A lone phenylalanine, set in a loop near acidic side chains, marked one end of the binding site on an anti-sigma factor antagonist from Actinomadura. From there the site ran across helices bearing serines, threonines and leucines, with arginines around them. The binder was an 85-residue helical miniprotein. None of its versions was made or assayed, so all structures and binding effects described here are predictions.

Target sequence: MALIVESRFHPDHMDLAIVTLNGELDVATAPQLRERLAAVLGEGADHLVLDFARLSFIDSSGLSVLTAAHRLVHGTGDGHPGSQPNRTLVLAAVIPRIRETLRTTGLTRVLPIYSTADLAITVHQASHTRP

Starting binder sequence: SEERRIAKKLIEIYKKRQEEYKDGLIPLPKEFEGYNREIAEKLLIHLIMILLAFLIDDEEERERLYRGAVAGFIKARKELIESKQ

Here is the predicted structure of the unmutated complex.
């Protein structure tokens, strides 16, 4: 099954990228997402919203991309070189079957999930925009 | 089944260890020192998904997840061994 990955930077927050997935994330399509995430991070994204509204399937190859992306964004934590302070990675609009897979594998502990991409953006704006 | 029961237990142990793990998202055993950490994490997530497949009742979904995870595990293991140099 194919995967379509599209990305855009938010017009008012140039370090915030929204990455939209449509289709299935598996061994055949996982490299496509990995490459897109690396690209948007290299283009200056510090905050990523992965919009799962049109994602219907994920397997362990897909989960591996999410763990790798989490590592790129946050580093390994407690003092590893290369982590970027104040970078974030969140998920949005995860369907129940995929949310349960994320919960069972434990990824929901470190990947916040919002009901919609718009809500994730709104929460980011409230946290990082000061008059 | 017995496999389902064992898989449930192992997944529970994994999740508990993940809650206590400070060095990242995937709890890596000490024996992985010297290996590429990112590849080792990939190996373990494939293994966890093999265990999760035993908990899936729908035969088509189970087989799809299982086959993908086994293939990913085999590939990751080869990459891990090659990366130890």
């Amino acid at each position: 099954m194919a995967l379509i990955v599209e990305s855009r930077f938010h017009p008012d927050h140039m370090d915030l990228a929204i990455v939209t997935l449509n289709g299935e994330l598996d061994v055949a399509t996982a490299p496509q997402l990995r490459e897109r995430l690396a690209a948007v991070l290299g283009e200056g994204a510090d905050h990523l919203v992965l919009d799962f509204a049109r994602l219907s399937f994920i397997d362990s190859s897909g989960l591996s991309v999410l763990t790798a992306a989490h590592r790129l964004v946050h580093g390994t934590g407690d003092g590893h070189p290369g982590s970027q302070p104040n970078r974030t990675l969140v998920l949005a609009a995860v369907i129940p079957r995929i949310r349960e897979t994320l919960r069972t594998t434990g990824l929901t502990r470190v990947l916040p999930i919002y009901s919609t991409a718009d809500l994730a953006i709104t929460v980011h704006q409230a946290s990082h925009t000061r008059p | 089944s017995e496999e389902r029961r064992i898989a449930k237990k192992l997944i529970e142990i994994y999740k508990k260890r993940q809650e206590e793990y400070k060095d990242g998202l995937i709890p890596l055993p000490k024996e992985f020192e010297g290996y590429n950490r990112e590849i080792a994490e990939k190996l373990l997530i494939h293994l966890i998904m093999i265990l999760l497949a035993f908990l899936i009742d729908d035969e088509e979904e189970r087989e799809r997840l299982y086959r993908g995870a086994v293939a990913g595990f085999i590939k990751a293991r080869k990459e891990l061994i090659e990366s130890k140099q």

In the starting model, the binder's second helix laid I45, I48, M49 and L52 against a patch that included target L63, T101, T104 and T105. Its first helix ran beside target T104 to G106, and its third covered the phenylalanine, F57. In each round a script altered the working design, meaning the best binder so far, and the variant was compared with it.

Round 1 made the changes K22→H/D23→Y/R64→H. The two loop residues had no regular partner on the target, while R64, in the third helix, formed salt bridges with target E24 and D26 and leaned on F57. The variant badly underperformed in silico and was dropped. No reliable bound arrangement emerged. Histidine is shorter than arginine and mostly uncharged, so loss of the bridges was a plausible cause, though the loop changes may have contributed.

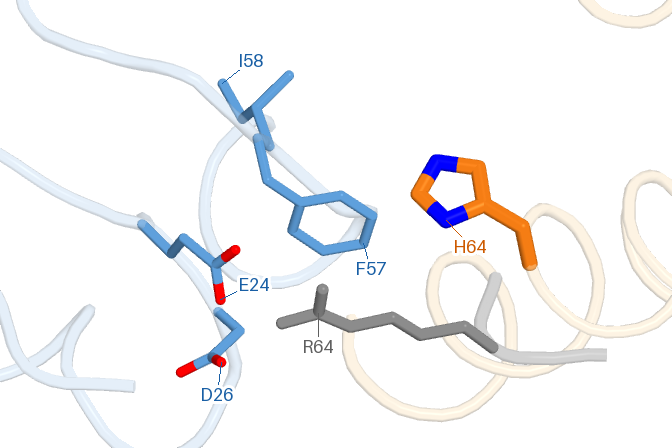
Binder R64→H overlaid on the earlier pose, with the old side chain gray, the new one orange, and target E24, D26, F57 and I58 blue. Dashes in these pictures mark polar contacts in a single prediction; a bond that most other predictions lack is treated as absent in the text.

Round 2 tried Q18→E in the first helix, where the glutamine rested against target G106. The modelled interaction was essentially unchanged, and Q18 stayed. The glutamate formed a salt bridge with target R109 and binder I45 reached target S60, but binder Y14 lost its packing and hydrogen bond with target T105. The gains and losses may have cancelled.

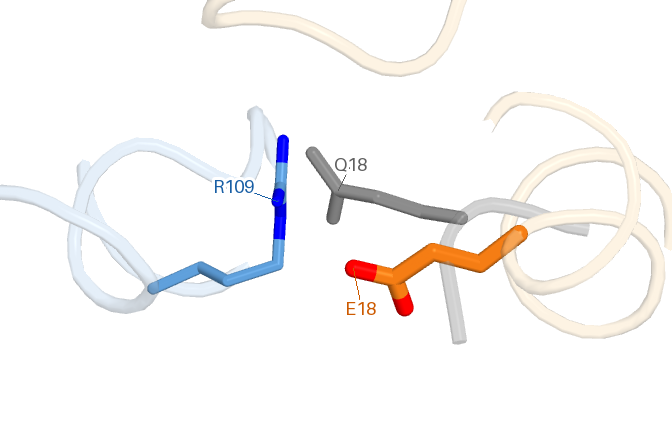
Binder Q18→E beside target R109, with the old binder overlaid on the new pose.

Round 3 combined D23→A/E61→K/L65→M. Loop residue D23 was free of the target; in the third helix, E61 paired with target R97 and L65 lay on target F57 and D59. This variant came out about level in silico and was not kept. K61 and M65 both settled on F57, A23 grazed target R109, and the first helix gained polar contacts with target E100 and T104, perhaps offsetting the lost bridge to R97.

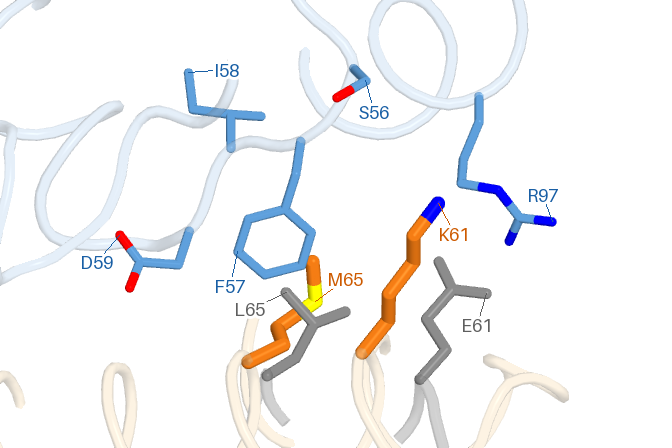
Binder L65→M and E61→K near target F57, D59 and R97.

In round 4 the changes were Q18→R/E19→Q/R64→K. In the first helix Q18 touched target G106 and E19 brushed target R109, while R64 held the target's E24, D26 and F57. The modelled interaction got much weaker, with no dependable placement of the binder. An arginine at 18 could have repelled R109, and lysine lacks the broad hydrogen-bonding group of R64, but these effects could not be separated.

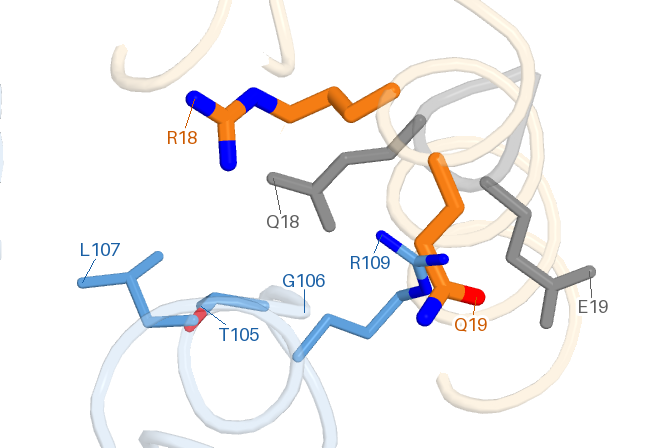
Binder Q18→R and E19→Q overlaid on the earlier pose, near target T105, G106, L107 and R109.

Round 5 altered the second helix with E38→P/H46→K/I48→V. E38 had only skimmed target A68, H46 hydrogen-bonded to target S60, and I48 sat against target T105. The working design far outperformed this variant in silico. With no credible complex to inspect, the cause remained open: proline can disturb a helix, lysine may not reproduce the histidine's hydrogen bond, and valine fills less space than isoleucine.

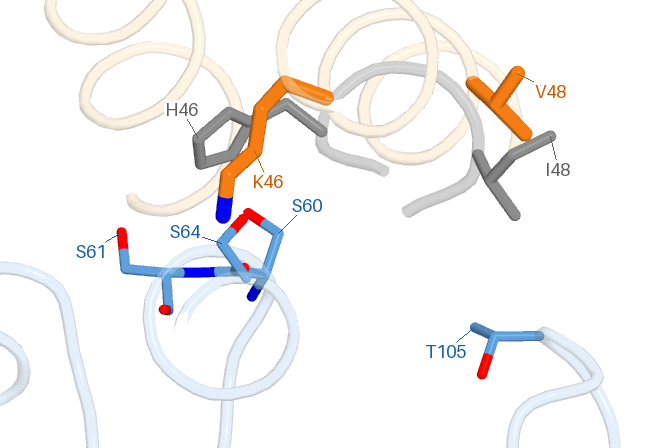
Binder H46→K and I48→V overlaid on the earlier pose, with target S60, S61, S64 and T105.

Round 6 introduced I26→L/R37→E/R64→F. Loop residue I26 had no lasting contact, R37 in the second helix lay close to the like charge of target R71, and R64 bridged to target E24 and D26. The modelled interaction got weaker. Yet L26 reached target G106, E37 formed a salt bridge with R71, and F64 lay against target M1, D26 and F57. Those gains possibly failed to repay the cost of putting an uncharged ring beside the target's carboxylates.

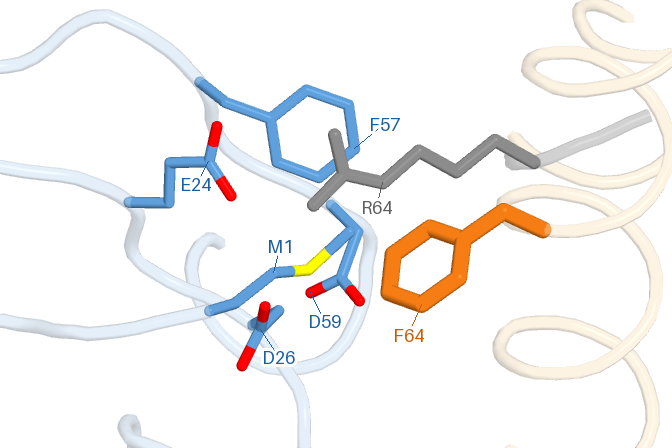
Binder R64→F among target M1, E24, D26, F57 and D59.

Round 7 made the single change I48→S, at the second-helix residue resting on target T105. It underperformed in silico. The serine hardly reached T105, which suggested that the bulk of isoleucine mattered. Although threonine is polar, its methyl group offers a surface for a hydrocarbon side chain to cover.

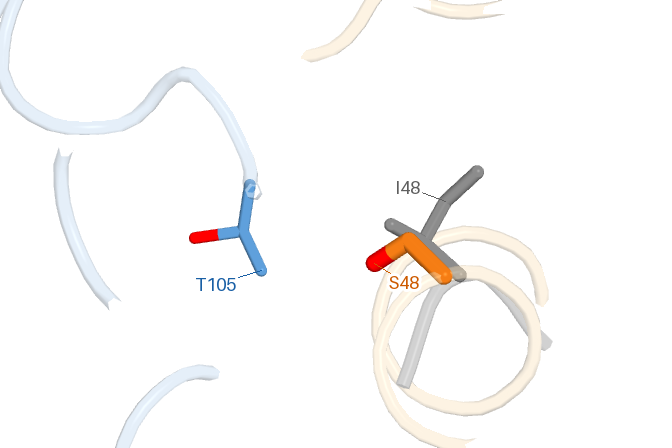
Binder I48→S opposite target T105.

Round 8 turned to the neighbouring residue with M49→D. The methionine lay among target D59, S60, L63 and T101. A far weaker modelled interaction resulted, and the binder could not be placed with confidence. Aspartate would have brought a negative charge against a leucine and close to another aspartate, probably adding repulsion and the cost of shedding water to the loss of packing.

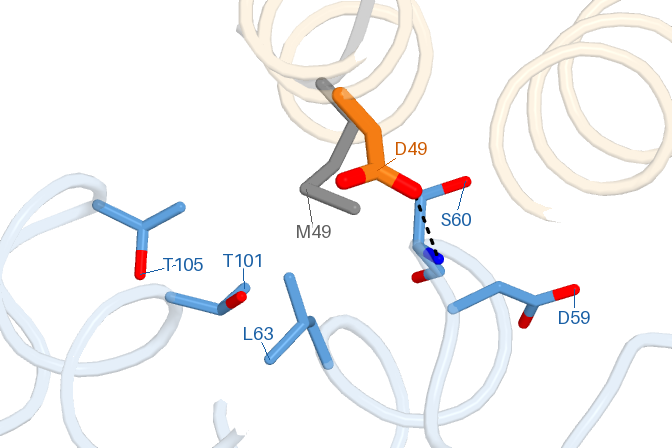
Binder M49→D with target D59, S60, L63, T101 and T105.

Round 9 applied R37→Q/I45→E/L52→N along the second helix. R37 lay against target R71, I45 against target L63 and S64, and L52 against target T104. The variant fell far behind in silico and gave no trustworthy complex. Replacing two hydrophobic interface residues with polar ones was the likeliest reason, although neither was changed alone.

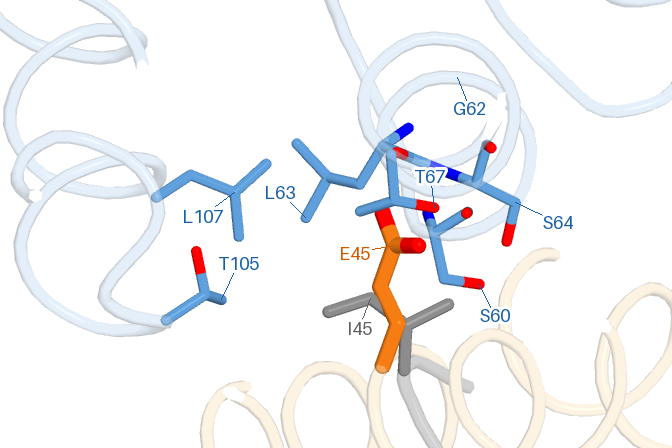
Binder I45→E overlaid on the earlier pose, near target L63, S64, T67, T105 and L107.

Round 10 tested L25→K in the binder's loop, where the leucine contacted target T67, H70 and V110. The modelled interaction got stronger, and this variant became the working design. The lysine itself only brushed target R109 and V110. Elsewhere, binder K15 gained a salt bridge with target E100, Q18 a hydrogen bond to the backbone of target T104, and I26 a contact with target L107, while K42 left target S64. The benefit seemed to be indirect, arising as the loop and first helix resettled.

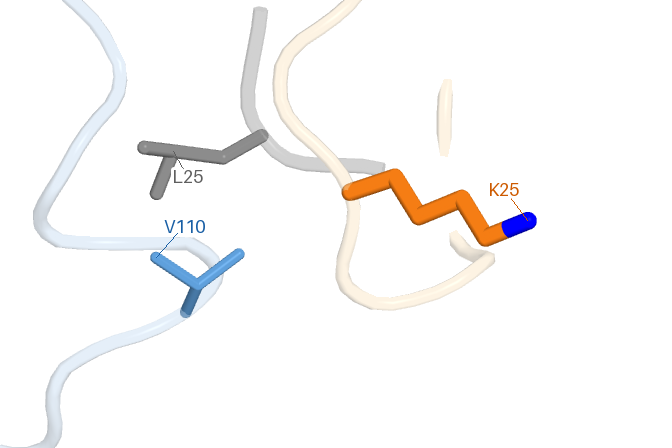
Binder L25→K beside target V110, with the old binder overlaid on the new pose.

Round 11 made Q18→E/K25→Q/E41→D in that design. Q18 now hydrogen-bonded to the backbone of target T104 and also engaged target R109. K25 lightly touched target R109 and V110, and E41, in the second helix, just reached target R71. The variant underperformed by a wide margin in silico, leaving no reliable contacts to read. Q18→E had been neutral in round 2, so either its setting had changed or the other changes were responsible.

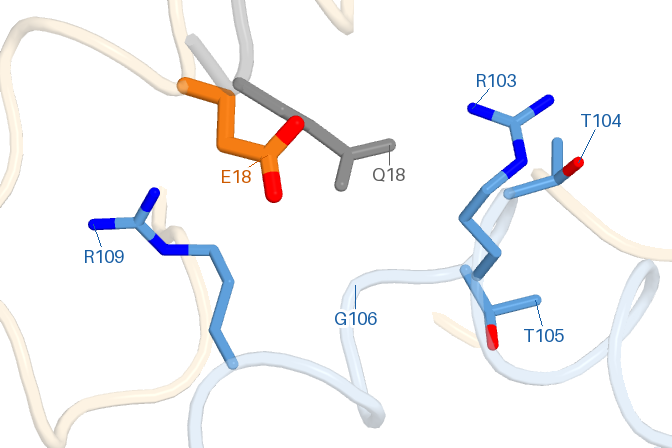
Binder Q18→E near target R103, T104, T105, G106 and R109.

Round 12 changed only Q18→L, replacing the glutamine that lay between target T104 and R109. The modelled interaction became much weaker, and no convincing pose was found. A leucine side chain cannot hydrogen-bond, so it would probably have covered target backbone groups without satisfying them. A need for polarity here also fitted the earlier tolerance of glutamate.

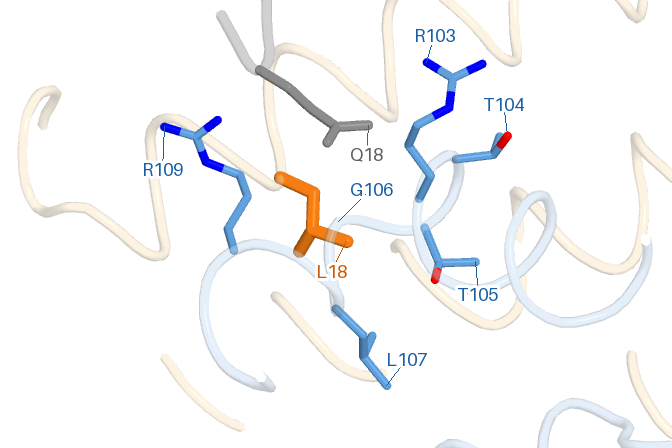
Binder Q18→L overlaid on the earlier pose, beside target R103 to L107 and R109.

Round 13 tried I48→R, where the isoleucine now covered both target T104 and T105. This variant underperformed the working design in silico. The arginine still lay on T105 and the first helix picked up contacts, but binder M49 parted from T105 and binder I26 from target L107. Taken with the serine result, this suggested that the position preferred a hydrophobic side chain to either a small polar or a long charged one.

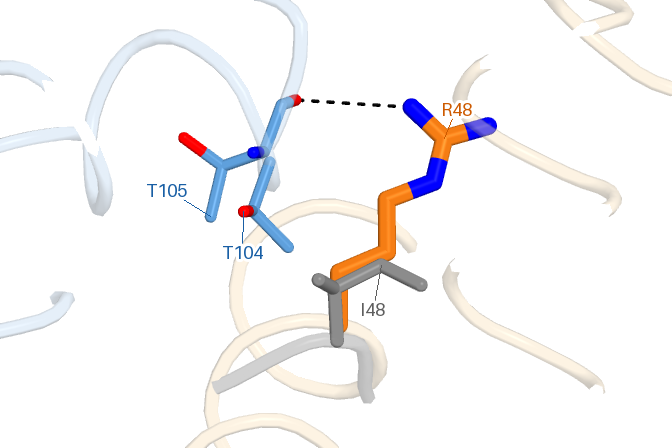
Binder I48→R opposite target T104 and T105.

Round 14 brought Y21→E, at a loop residue joined to target R109 by a backbone hydrogen bond. The modelled interaction held steady, and the tyrosine was retained. Glutamate made the same bond, as would be expected of a contact that does not depend on the binder's side chain.

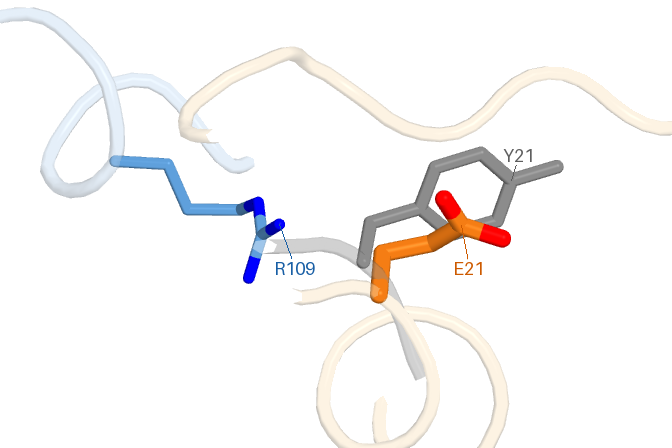
Binder Y21→E next to target R109.

Round 15 made G68→A in the third helix, where the glycine scarcely met target S60. The variant outperformed the working design in silico and replaced it, carrying K25 along. The new methyl group rested on target D59, and binder I45 gained target T105, although binder I26 and M49 lost touch with target L107 and S60, respectively. Alanine may have filled a small gap, and it also generally favors a helix more than glycine does.

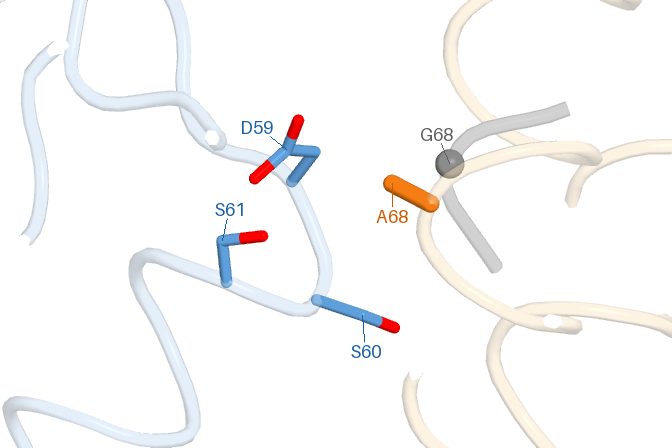
Binder G68→A near target D59, S60 and S61.

Round 16 made the same exchange in the loop, G24→A, at a glycine in glancing contact with target R109 and V110. Here the modelled interaction got far weaker, and the binder had no well-defined position. Such slight contacts did not explain the loss. Glycine can adopt backbone angles that strain other residues, and the loop may have needed that freedom.

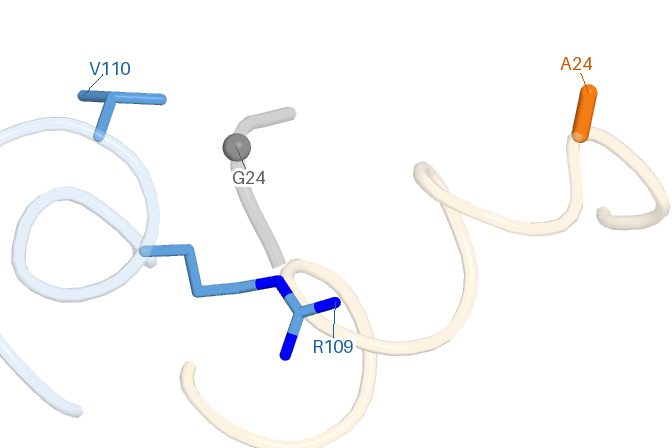
Binder G24→A overlaid on the earlier pose, by target R109 and V110.

Round 17 tested E41→D alone; in the current working design, the glutamate formed a salt bridge with target R71. The variant heavily underperformed in silico. Aspartate kept the charge but made no stable contact with the target, apparently because it was one methylene group too short. The same change could have contributed to the result of round 11.

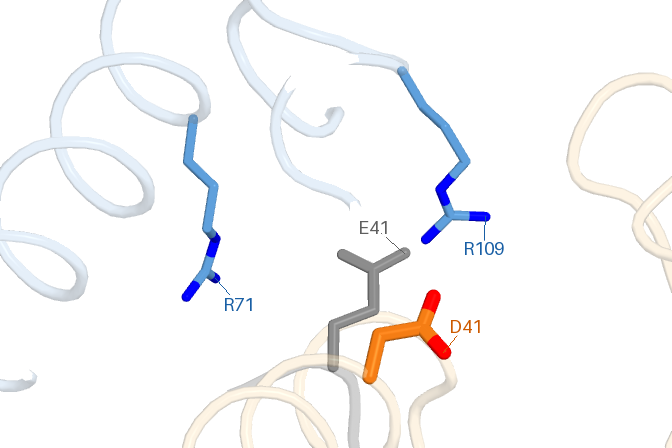
Binder E41→D with target R71 and R109.

Round 18 combined Y21→T/K22→E/K42→D. In the loop, Y21 had its backbone hydrogen bond to target R109 and K22 grazed the same arginine, while K42 in the second helix lightly touched target T67. The modelled interaction got stronger, and all three changes were kept. T21 preserved the backbone bond and E22 added one to R109. D42 hydrogen-bonded to T67 and formed a salt bridge with target R71, which binder E38 ceased to bridge. Exchanging lysines for acids near these arginines plausibly improved the charge match, but no single change could be given the credit.

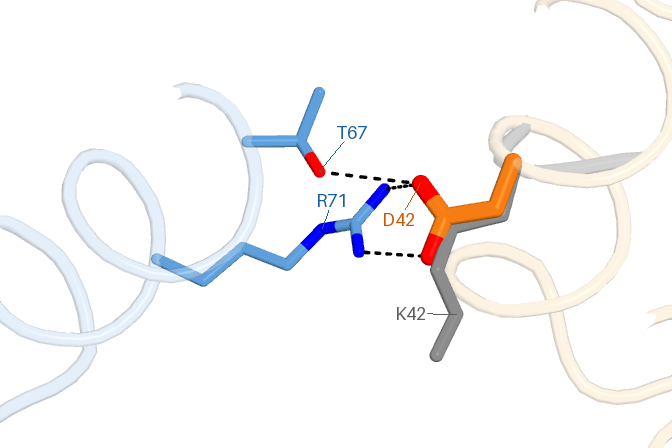
Binder K42→D beside target T67 and R71.

The design from round 18 was the best overall. It carried Y21→T/K22→E/L25→K/K42→D/G68→A, far outperformed the starting binder in silico, and had a confidently predicted interface.

Final binder sequence: SEERRIAKKLIEIYKKRQEETEDGKIPLPKEFEGYNREIAEDLLIHLIMILLAFLIDDEEERERLYRAAVAGFIKARKELIESKQ

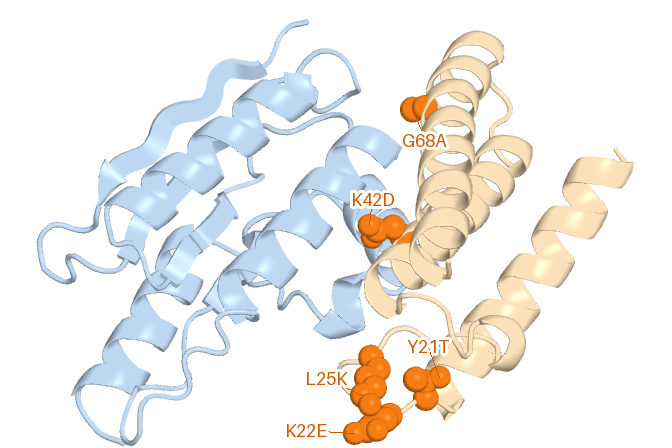
The whole final complex, with the target pale blue, the binder pale orange, and side chains that differ from the start as orange spheres.

The predictions favored a hydrophobic centre, with binder I45, I48, M49 and L52 covering target L63, L107 and the nearby threonines, and H46 hydrogen-bonding to target S60 and S64. Around it they favored matched charges: binder R64 facing target E24 and D26 beside F57, and a full-length glutamate at 41, accompanied by D42, facing target R71. The best model also had glutamine at 18 for the backbone of target T104, alanine at 68 against target D59, and a loop containing G24 and K25 that held target R109 through backbone hydrogen bonds. Single changes argued against polar or charged residues at binder position 48, aspartate at 41 or 49, leucine at 18 and alanine at 24. Replacing I45, H46, L52 or R64 also looked unfavorable, though that evidence came only from combined changes.